# Designing a minibinder against 6135_t:CDS:1

The target was 6135_t:CDS:1, from Paraglomus.

Target sequence: MSVAAREFVERKIAENAVILFVKNWCPYCRRAEATINNLVDQYEKVDLAKMPEGEPEGSDIQEYLYQKTKQSTVPNIFIRQQHIGGNDRLQELVANKSIQKILEKL

Starting binder sequence: QINFYFFVKELKKKMLDFLKEANKKGKMTVSLRLAYKYLKKLTPKQLAKLLEEFIKVSGLSPESIKESKKNQSEFLDYIDNMFENGEYKKILN

This is the structural model for those sequences.
């Protein structure tokens, strides 16, 4: 497990009220982003398939996220430092109107 | 243009070899371990369907996937996502 990946992930989660770890080829990531765009003015996205040079490898980040959350898949969504899950869970929270309370408790 | 069935069989072999090497070196991520489980059970026809869809959504060429371990890792991660999310049913018969 990469220390650099751990530090990167924890910093990103701490610094951003809404953050999605995604891959550009993932249709469900695009759906989750569209949903989030309708709910908030700003969110952070980390594309694990296109990590910049000098930052941790996307695979190391995925490994840490799995150790932290037991979720291997993208999108991997955090709101107010809480692990939401993937697109299915996000859509469920929108449909039952729980997502607004999660966003507003900040 | 290319014999796609033969290409897929070669790609499957390359990806299995890549995964065996990664496992031997202790560099097998959770995504790769799950993808290995699914890859072993896929027929060439099923893998071809998954590859066709991955090419469409990723914009990567089949040749770049065959020649790059990074792109092979991305295809393997795609396979993991499709199976873990139950999405493979929409693509496979």
């Amino acid at each position: 497990m990469s220390v650099a990946a751990r530090e990167f992930v924890e910093r990103k989660i701490a610094e951003n009220a809404v953050i999605l770890f995604v891959k550009n080829w993932c249709p469900y990531c695009r759906r989750a982003e569209a949903t989030i765009n309708n709910l908030v003015d700003q969110y952070e996205k980390v594309d694990l398939a296109k990590m910049p040079e000098g930052e941790p490898e996307g695979s190391d980040i995925q490994e840490y996220l799995y150790q932290k959350t037991k979720q291997s898949t993208v999108p991997n969504i955090f709101i107010r430092q809480q692990h939401i899950g993937g697109n299915d869970r996000l859509q469920e929270l929108v449909a039952n109107k729980s997502i607004q309370k999660i966003l507003e408790k900040l | 243009q290319i014999n796609f069935y033969f290409f897929v069989k070669e790609l499957k072999k390359k990806m299995l070899d890549f995964l065996k090497e990664a496992n031997k070196k202790g560099k097998m991520t959770v995504s790769l371990r799950l993808a290995y489980k699914y890859l072993k059970k896929l027929t060439p026809k099923q893998l071809a369907k998954l590859l066709e869809e991955f090419i469409k959504v990723s914009g990567l060429s089949p040749e770049s996937i065959k020649e790059s371990k990074k792109n092979q890792s991305e295809f393997l991660d795609y396979i993991d996502n499709m199976f873990e999310n139950g999405e493979y049913k929409k693509i496979l018969n």

All structures and binding effects described here were predicted by a model, and none was measured experimentally.

## D80->L

Changing D80 to leucine in the binder's fifth helix increased predicted affinity. The aspartate had hydrogen-bonded to target S72, whereas leucine only grazed it, and binder N85 shifted its packing from target T73 to Y28. These contacts did not clearly explain the gain, though removing a charge near the interface may have lowered the cost of shedding water. L80 was carried forward.

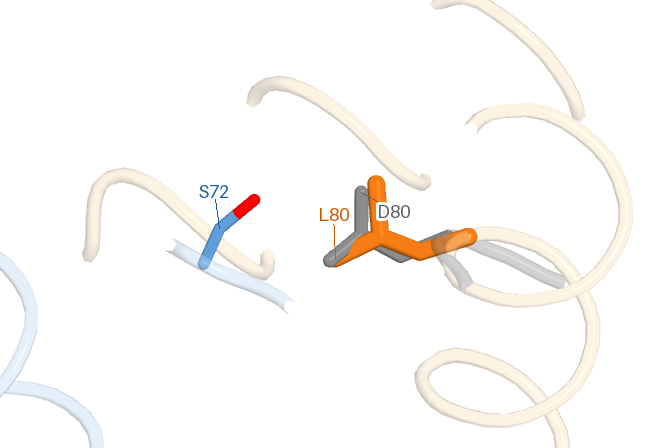
D80->L beside target S72, with the old side chain in gray, the new one in orange and the target in blue. Dashes in these pictures mark polar contacts in a single prediction; the text follows the consensus of the predictions, so the two can differ.

## L34->Q, E74->Q and N81->K

With L34->Q, E74->Q and N81->K together, computed binding went down sharply. Binder E74 had formed a salt bridge with target K23 and a hydrogen bond to W25. Binder N81 had lain against target W25 and T73 while bonding to the V74 backbone, and binder L34 had skimmed target S72. The mutant could not be placed reliably on the target, so no single change could be blamed.

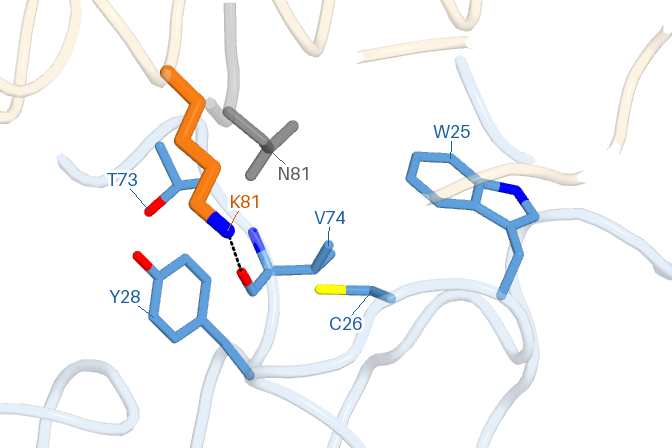
N81->K among target W25, Y28, T73 and V74.

## S31->I, N85->H and E87->A

The combination of S31->I, N85->H and E87->A was predicted to stabilize the complex greatly. In the binder's second helix, I31 packed against target S72, which serine had hardly reached, and made a backbone hydrogen bond with E63. Binder H85 kept the contact with target Y28, adding T73 and a hydrogen bond to the V74 backbone. Binder A87 still touched target Y28 but gave up glutamate's hydrogen bond to it and salt bridge with R31. Better packing plausibly outweighed those losses, and all three changes were kept.

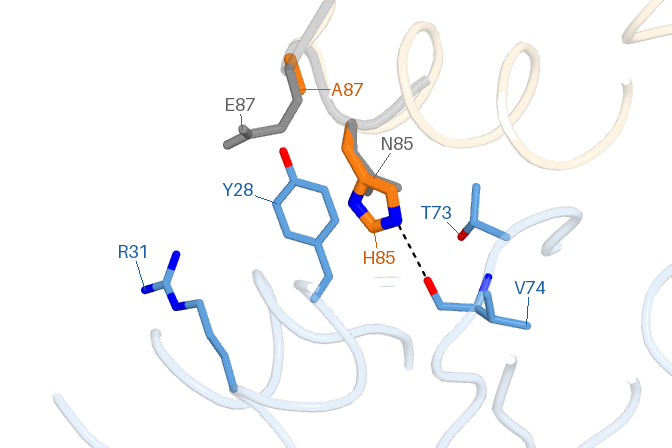
N85->H and E87->A near target Y28, R31, T73 and V74.

## N81->D

For N81->D, predicted affinity was far lower than for the best design so far. Aspartate retained the contact with target W25 and the hydrogen bond to the V74 backbone, but lost T73. Since the two side chains are nearly the same size, a likely cost was burying a negative charge without a compensating partner.

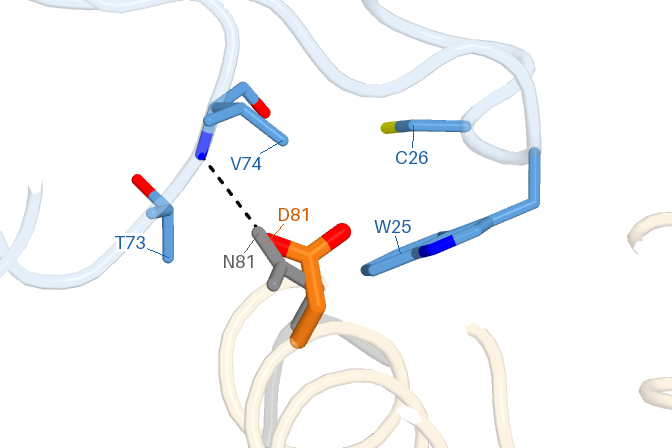
N81->D with target W25, C26, T73 and V74.

## L80->I, M82->F and E84->A

The mutant carrying L80->I, M82->F and E84->A was far inferior by the score. Binder I80, like leucine, only brushed target S72. Methionine had rested against target Y28, but F82 found no lasting partner, and shortening binder E84 removed most of its contact with target T73. Binder V30 and A87 also lost packing against target E63 and Y28, respectively, although binder D77 gained some against target K23. The overall thinning of contacts may explain the drop.

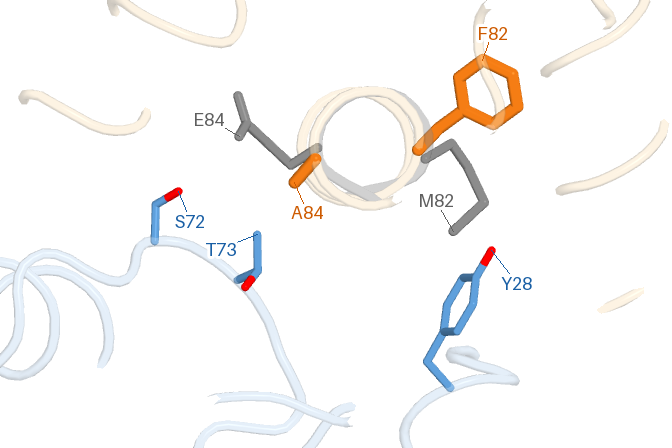
E84->A and M82->F beside target Y28, S72 and T73.

## A87->L

A87->L, in the binder's sixth helix, decreased predicted affinity substantially. Leucine touched target Y28 as alanine had, but binder M82 no longer did. The larger side chain may have crowded the tyrosine and disturbed its other packing, so A87 stayed.

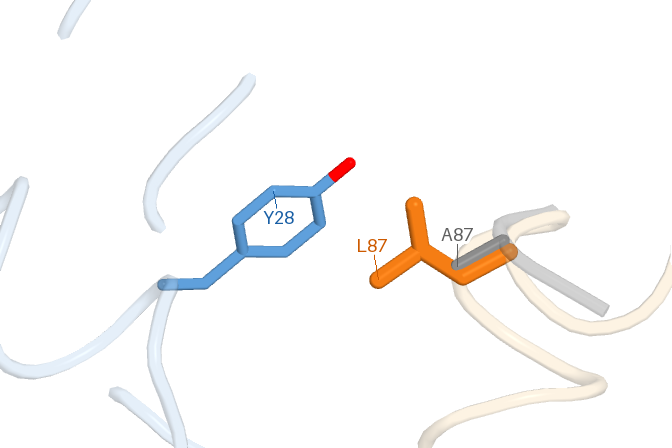
A87->L next to target Y28.

## D77->V

After D77->V, computed binding was essentially unchanged. Valine stayed against target W25 but lost aspartate's salt bridge with K23 and hydrogen bond to Q62. Meanwhile, binder I31 and L34 gained packing against target Y66. Either these contacts compensated, or the polar interactions had been worth little in competition with water. D77 was retained.

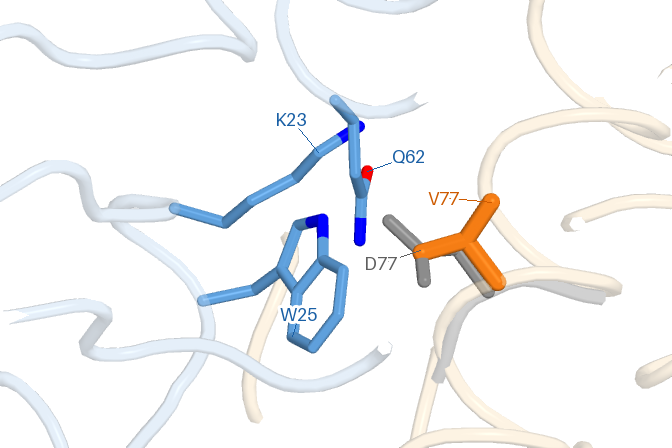
D77->V with target K23, W25 and Q62.

## I31->V, L34->N and F54->Q

Together, I31->V, L34->N and F54->Q were predicted to destabilize the complex severely, and no dependable bound arrangement emerged. Previously, binder I31 had packed against target S72, binder L34 had lightly touched target Y66 and S72, and binder F54 had met target W25. Shrinking one hydrophobic side chain and making two polar could have harmed the interface, the binder's own fold or both.

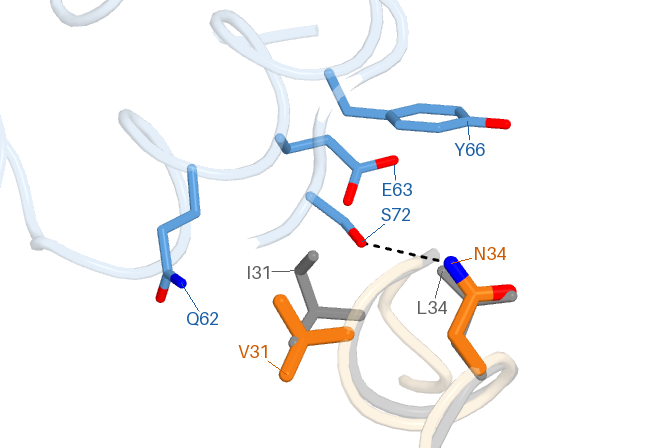
I31->V and L34->N near target Q62, E63, Y66 and S72.

## T29->S, E74->Y and E84->D

Predicted affinity decreased steeply with T29->S, E74->Y and E84->D. Binder T29, in a loop, had hydrogen-bonded to target E63, while binder E74 had engaged target K23 and W25, and binder E84 had leaned on target T73. Tyrosine cannot replace a salt bridge, and the other changes trimmed side chains used for packing. These remained possible causes only, because the mutant's position on the target was uncertain.

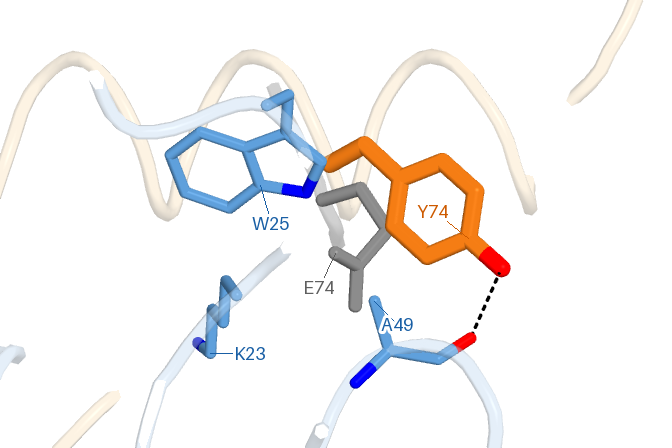
E74->Y with target K23, W25 and A49.

## N81->F

N81->F sent computed binding far down. Phenylalanine packed against target W25, C26 and Y28, but lost T73 and the hydrogen bond to the V74 backbone. Binder M82 and A87 also came away from target Y28. The ring probably displaced its neighbors while leaving a backbone polar group unsatisfied.

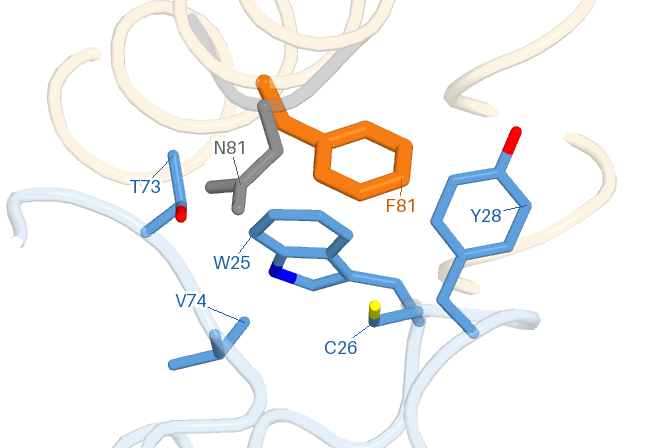
N81->F among target W25, C26, Y28, T73 and V74.

## N81->Q

N81->Q gave higher predicted affinity. Glutamine preserved asparagine's contacts with target W25, T73 and the V74 backbone, and added packing against V74 and a hydrogen bond to the S72 backbone. One extra methylene apparently let the neutral amide reach more of this target loop, without the charge of aspartate or the bulk of phenylalanine. This mutant became the best design so far.

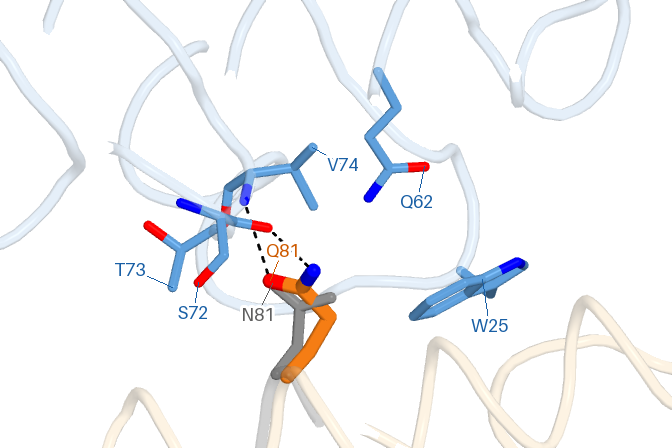
N81->Q among target W25, Q62, S72, T73 and V74.

## H85->N

The reversion H85->N left predicted affinity about the same. Asparagine packed against target Y28 and T73 but lacked histidine's hydrogen bond to the V74 backbone. That bond therefore seemed to add little, at least with binder Q81 present. H85 remained in place.

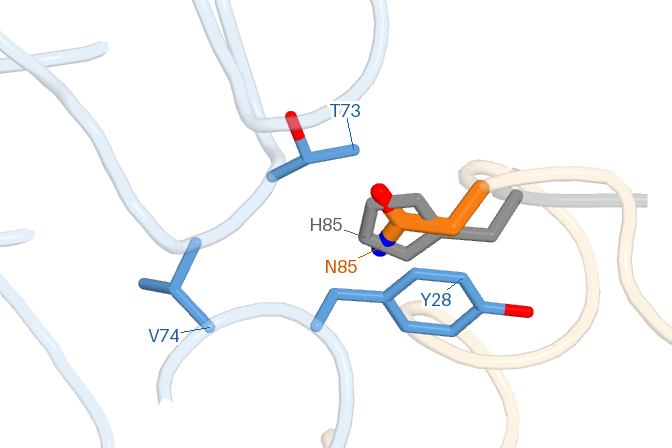
H85->N beside target Y28, T73 and V74.

## D77->E

With D77->E, predicted affinity was lower. Glutamate kept the salt bridge with target K23, the contact with W25 and the hydrogen bond to Q62, and even added packing against K23. The contacts did not explain the decline, though a longer, more flexible side chain may have been costlier to fit there.

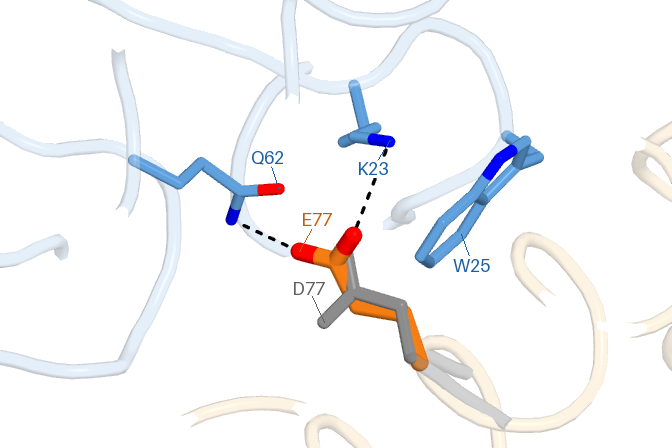
D77->E with target K23, W25 and Q62.

## H85->M

H85->M was predicted to destabilize the complex. Methionine still lay against target Y28 and T73 but made no hydrogen bond to V74. Asparagine had lost that bond without penalty, so the likelier cause lay in the accompanying shifts: binder M82 lost its packing against target Y28, as did binder V30 against target E63.

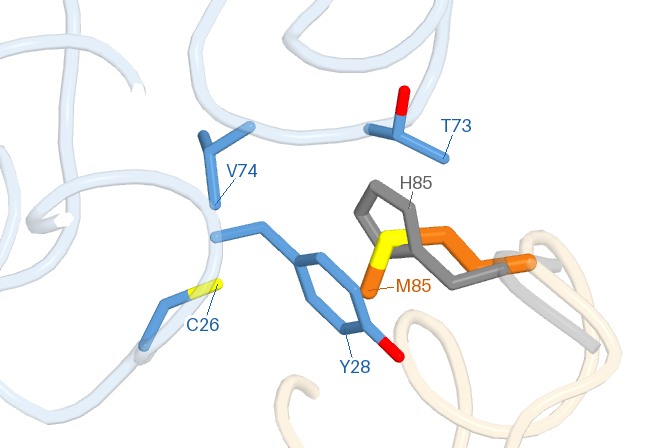
H85->M near target C26, Y28, T73 and V74.

## V57->Y, E74->S and E84->D

Combining V57->Y, E74->S and E84->D gave a mutant that was far inferior by the score, with no trustworthy binding geometry. Binder V57 had sat against target W25, where tyrosine may have been too large. Serine lacked the charge that binder E74 had offered target K23, and aspartate had less reach than binder E84 toward target T73. Any of these could have contributed.

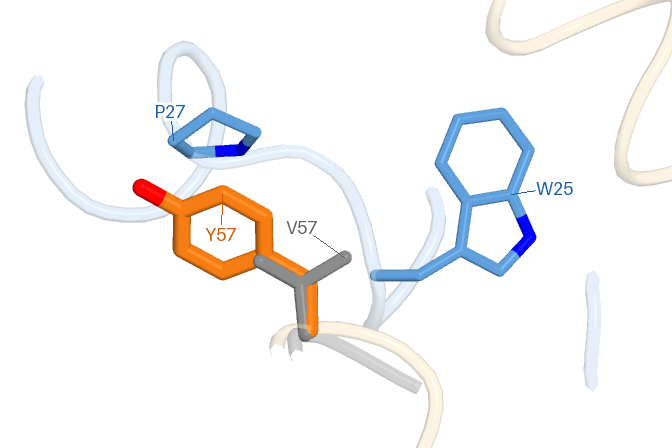
V57->Y beside target W25 and P27.

## D77->L

Computed binding went down heavily with D77->L. Leucine made only glancing contact with target K23, W25 and Q62. Binder Q81 lost its bond to the target S72 backbone, and binder V30 and M82 lost packing against target E63 and Y28, respectively, although binder I31 gained contacts with target E63 and Y66. Valine had been tolerated before Q81 was introduced, so leucine's bulk and shape seemed a likelier cause than the missing charge.

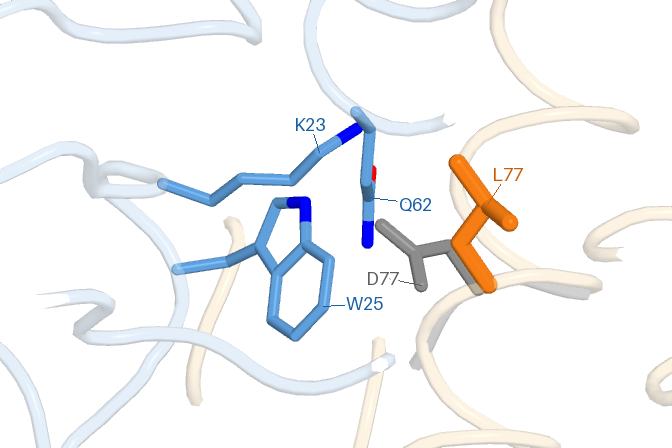
D77->L with target K23, W25 and Q62.

## D77->N

D77->N made no appreciable difference to predicted affinity. Asparagine kept the contact with target W25 and the hydrogen bond to Q62 while giving up the K23 salt bridge. Alongside the other changes here, this suggested that a compact shape mattered more than charge. The best design so far kept D77.

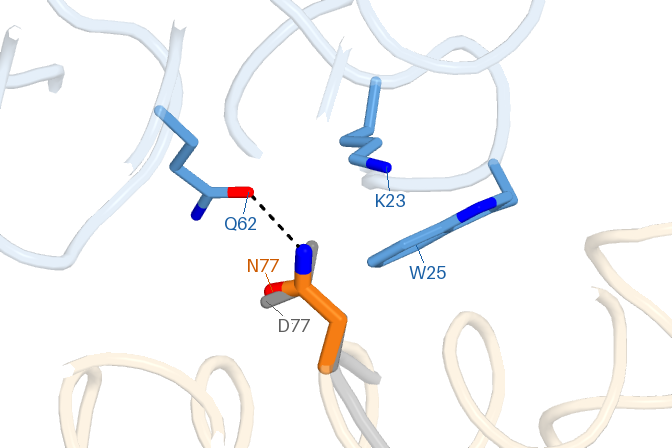
D77->N with target K23, W25 and Q62.

## D77->P, Y78->F and E84->M

Predicted affinity was much lower with D77->P, Y78->F and E84->M, and the model could not settle on how this mutant bound. Binder D77 and Y78 had both rested on target W25, and binder E84 on target T73. Proline lacks the backbone NH used in helical hydrogen bonding and may have distorted the fifth helix, but its effect was not isolated.

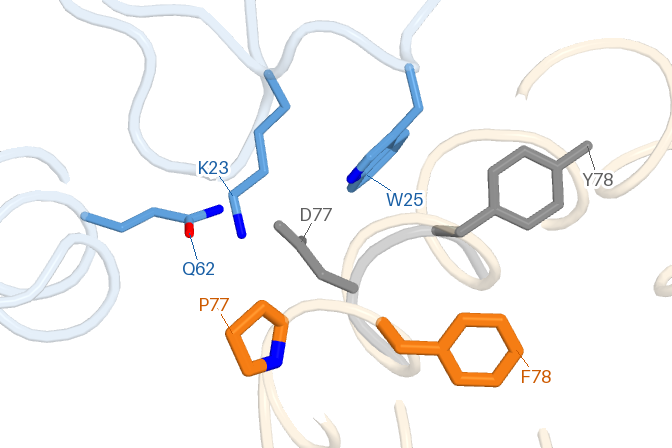
D77->P and Y78->F, laid onto the earlier design's pose, with target K23, W25 and Q62.

## The final design

The best design overall was the N81->Q mutant, which also carried S31->I, D80->L, N85->H and E87->A. Its predicted affinity was far higher than that of the starting binder, and its interface was modelled with confidence.

Final binder sequence: QINFYFFVKELKKKMLDFLKEANKKGKMTVILRLAYKYLKKLTPKQLAKLLEEFIKVSGLSPESIKESKKNQSEFLDYILQMFEHGAYKKILN

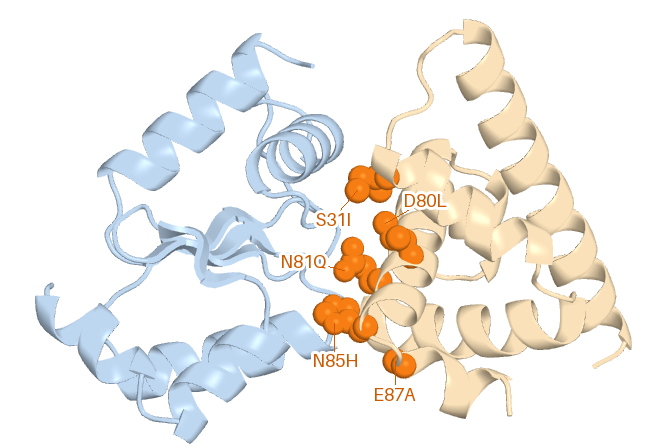
The whole final complex, with the target in pale blue, the binder in pale orange and side chains that differ from the start as orange spheres.

## What this target wanted from a binder

The predictions favored an interface carried mainly by the binder's fifth helix. Target W25 was surrounded by binder F54, V57, D77, Y78 and Q81, while binder E74 hydrogen-bonded to it and paired with target K23. Binder T29, V30 and I31 formed a second patch across target Q62, E63, Y66 and S72. Keeping hydrophobic residues at binder positions 31, 54 and 57, tyrosine at 78 and glutamates at 74 and 84 looked prudent, although these were only changed in groups.

The clearest predicted preference was at binder position 81, for a neutral amide long enough to bond to the backbone of target S72 and V74. Elsewhere on the binder, position 80 favored leucine over aspartate, 77 accepted compact aspartate, asparagine or valine, 85 accepted histidine or asparagine, and 87 favored alanine over leucine.

The predictions disfavored aspartate or phenylalanine at binder position 81, glutamate or leucine at 77, and methionine at 85. They also suggested leaving room around target Y28, since the loss of its contact with binder M82 repeatedly accompanied lower predicted affinity.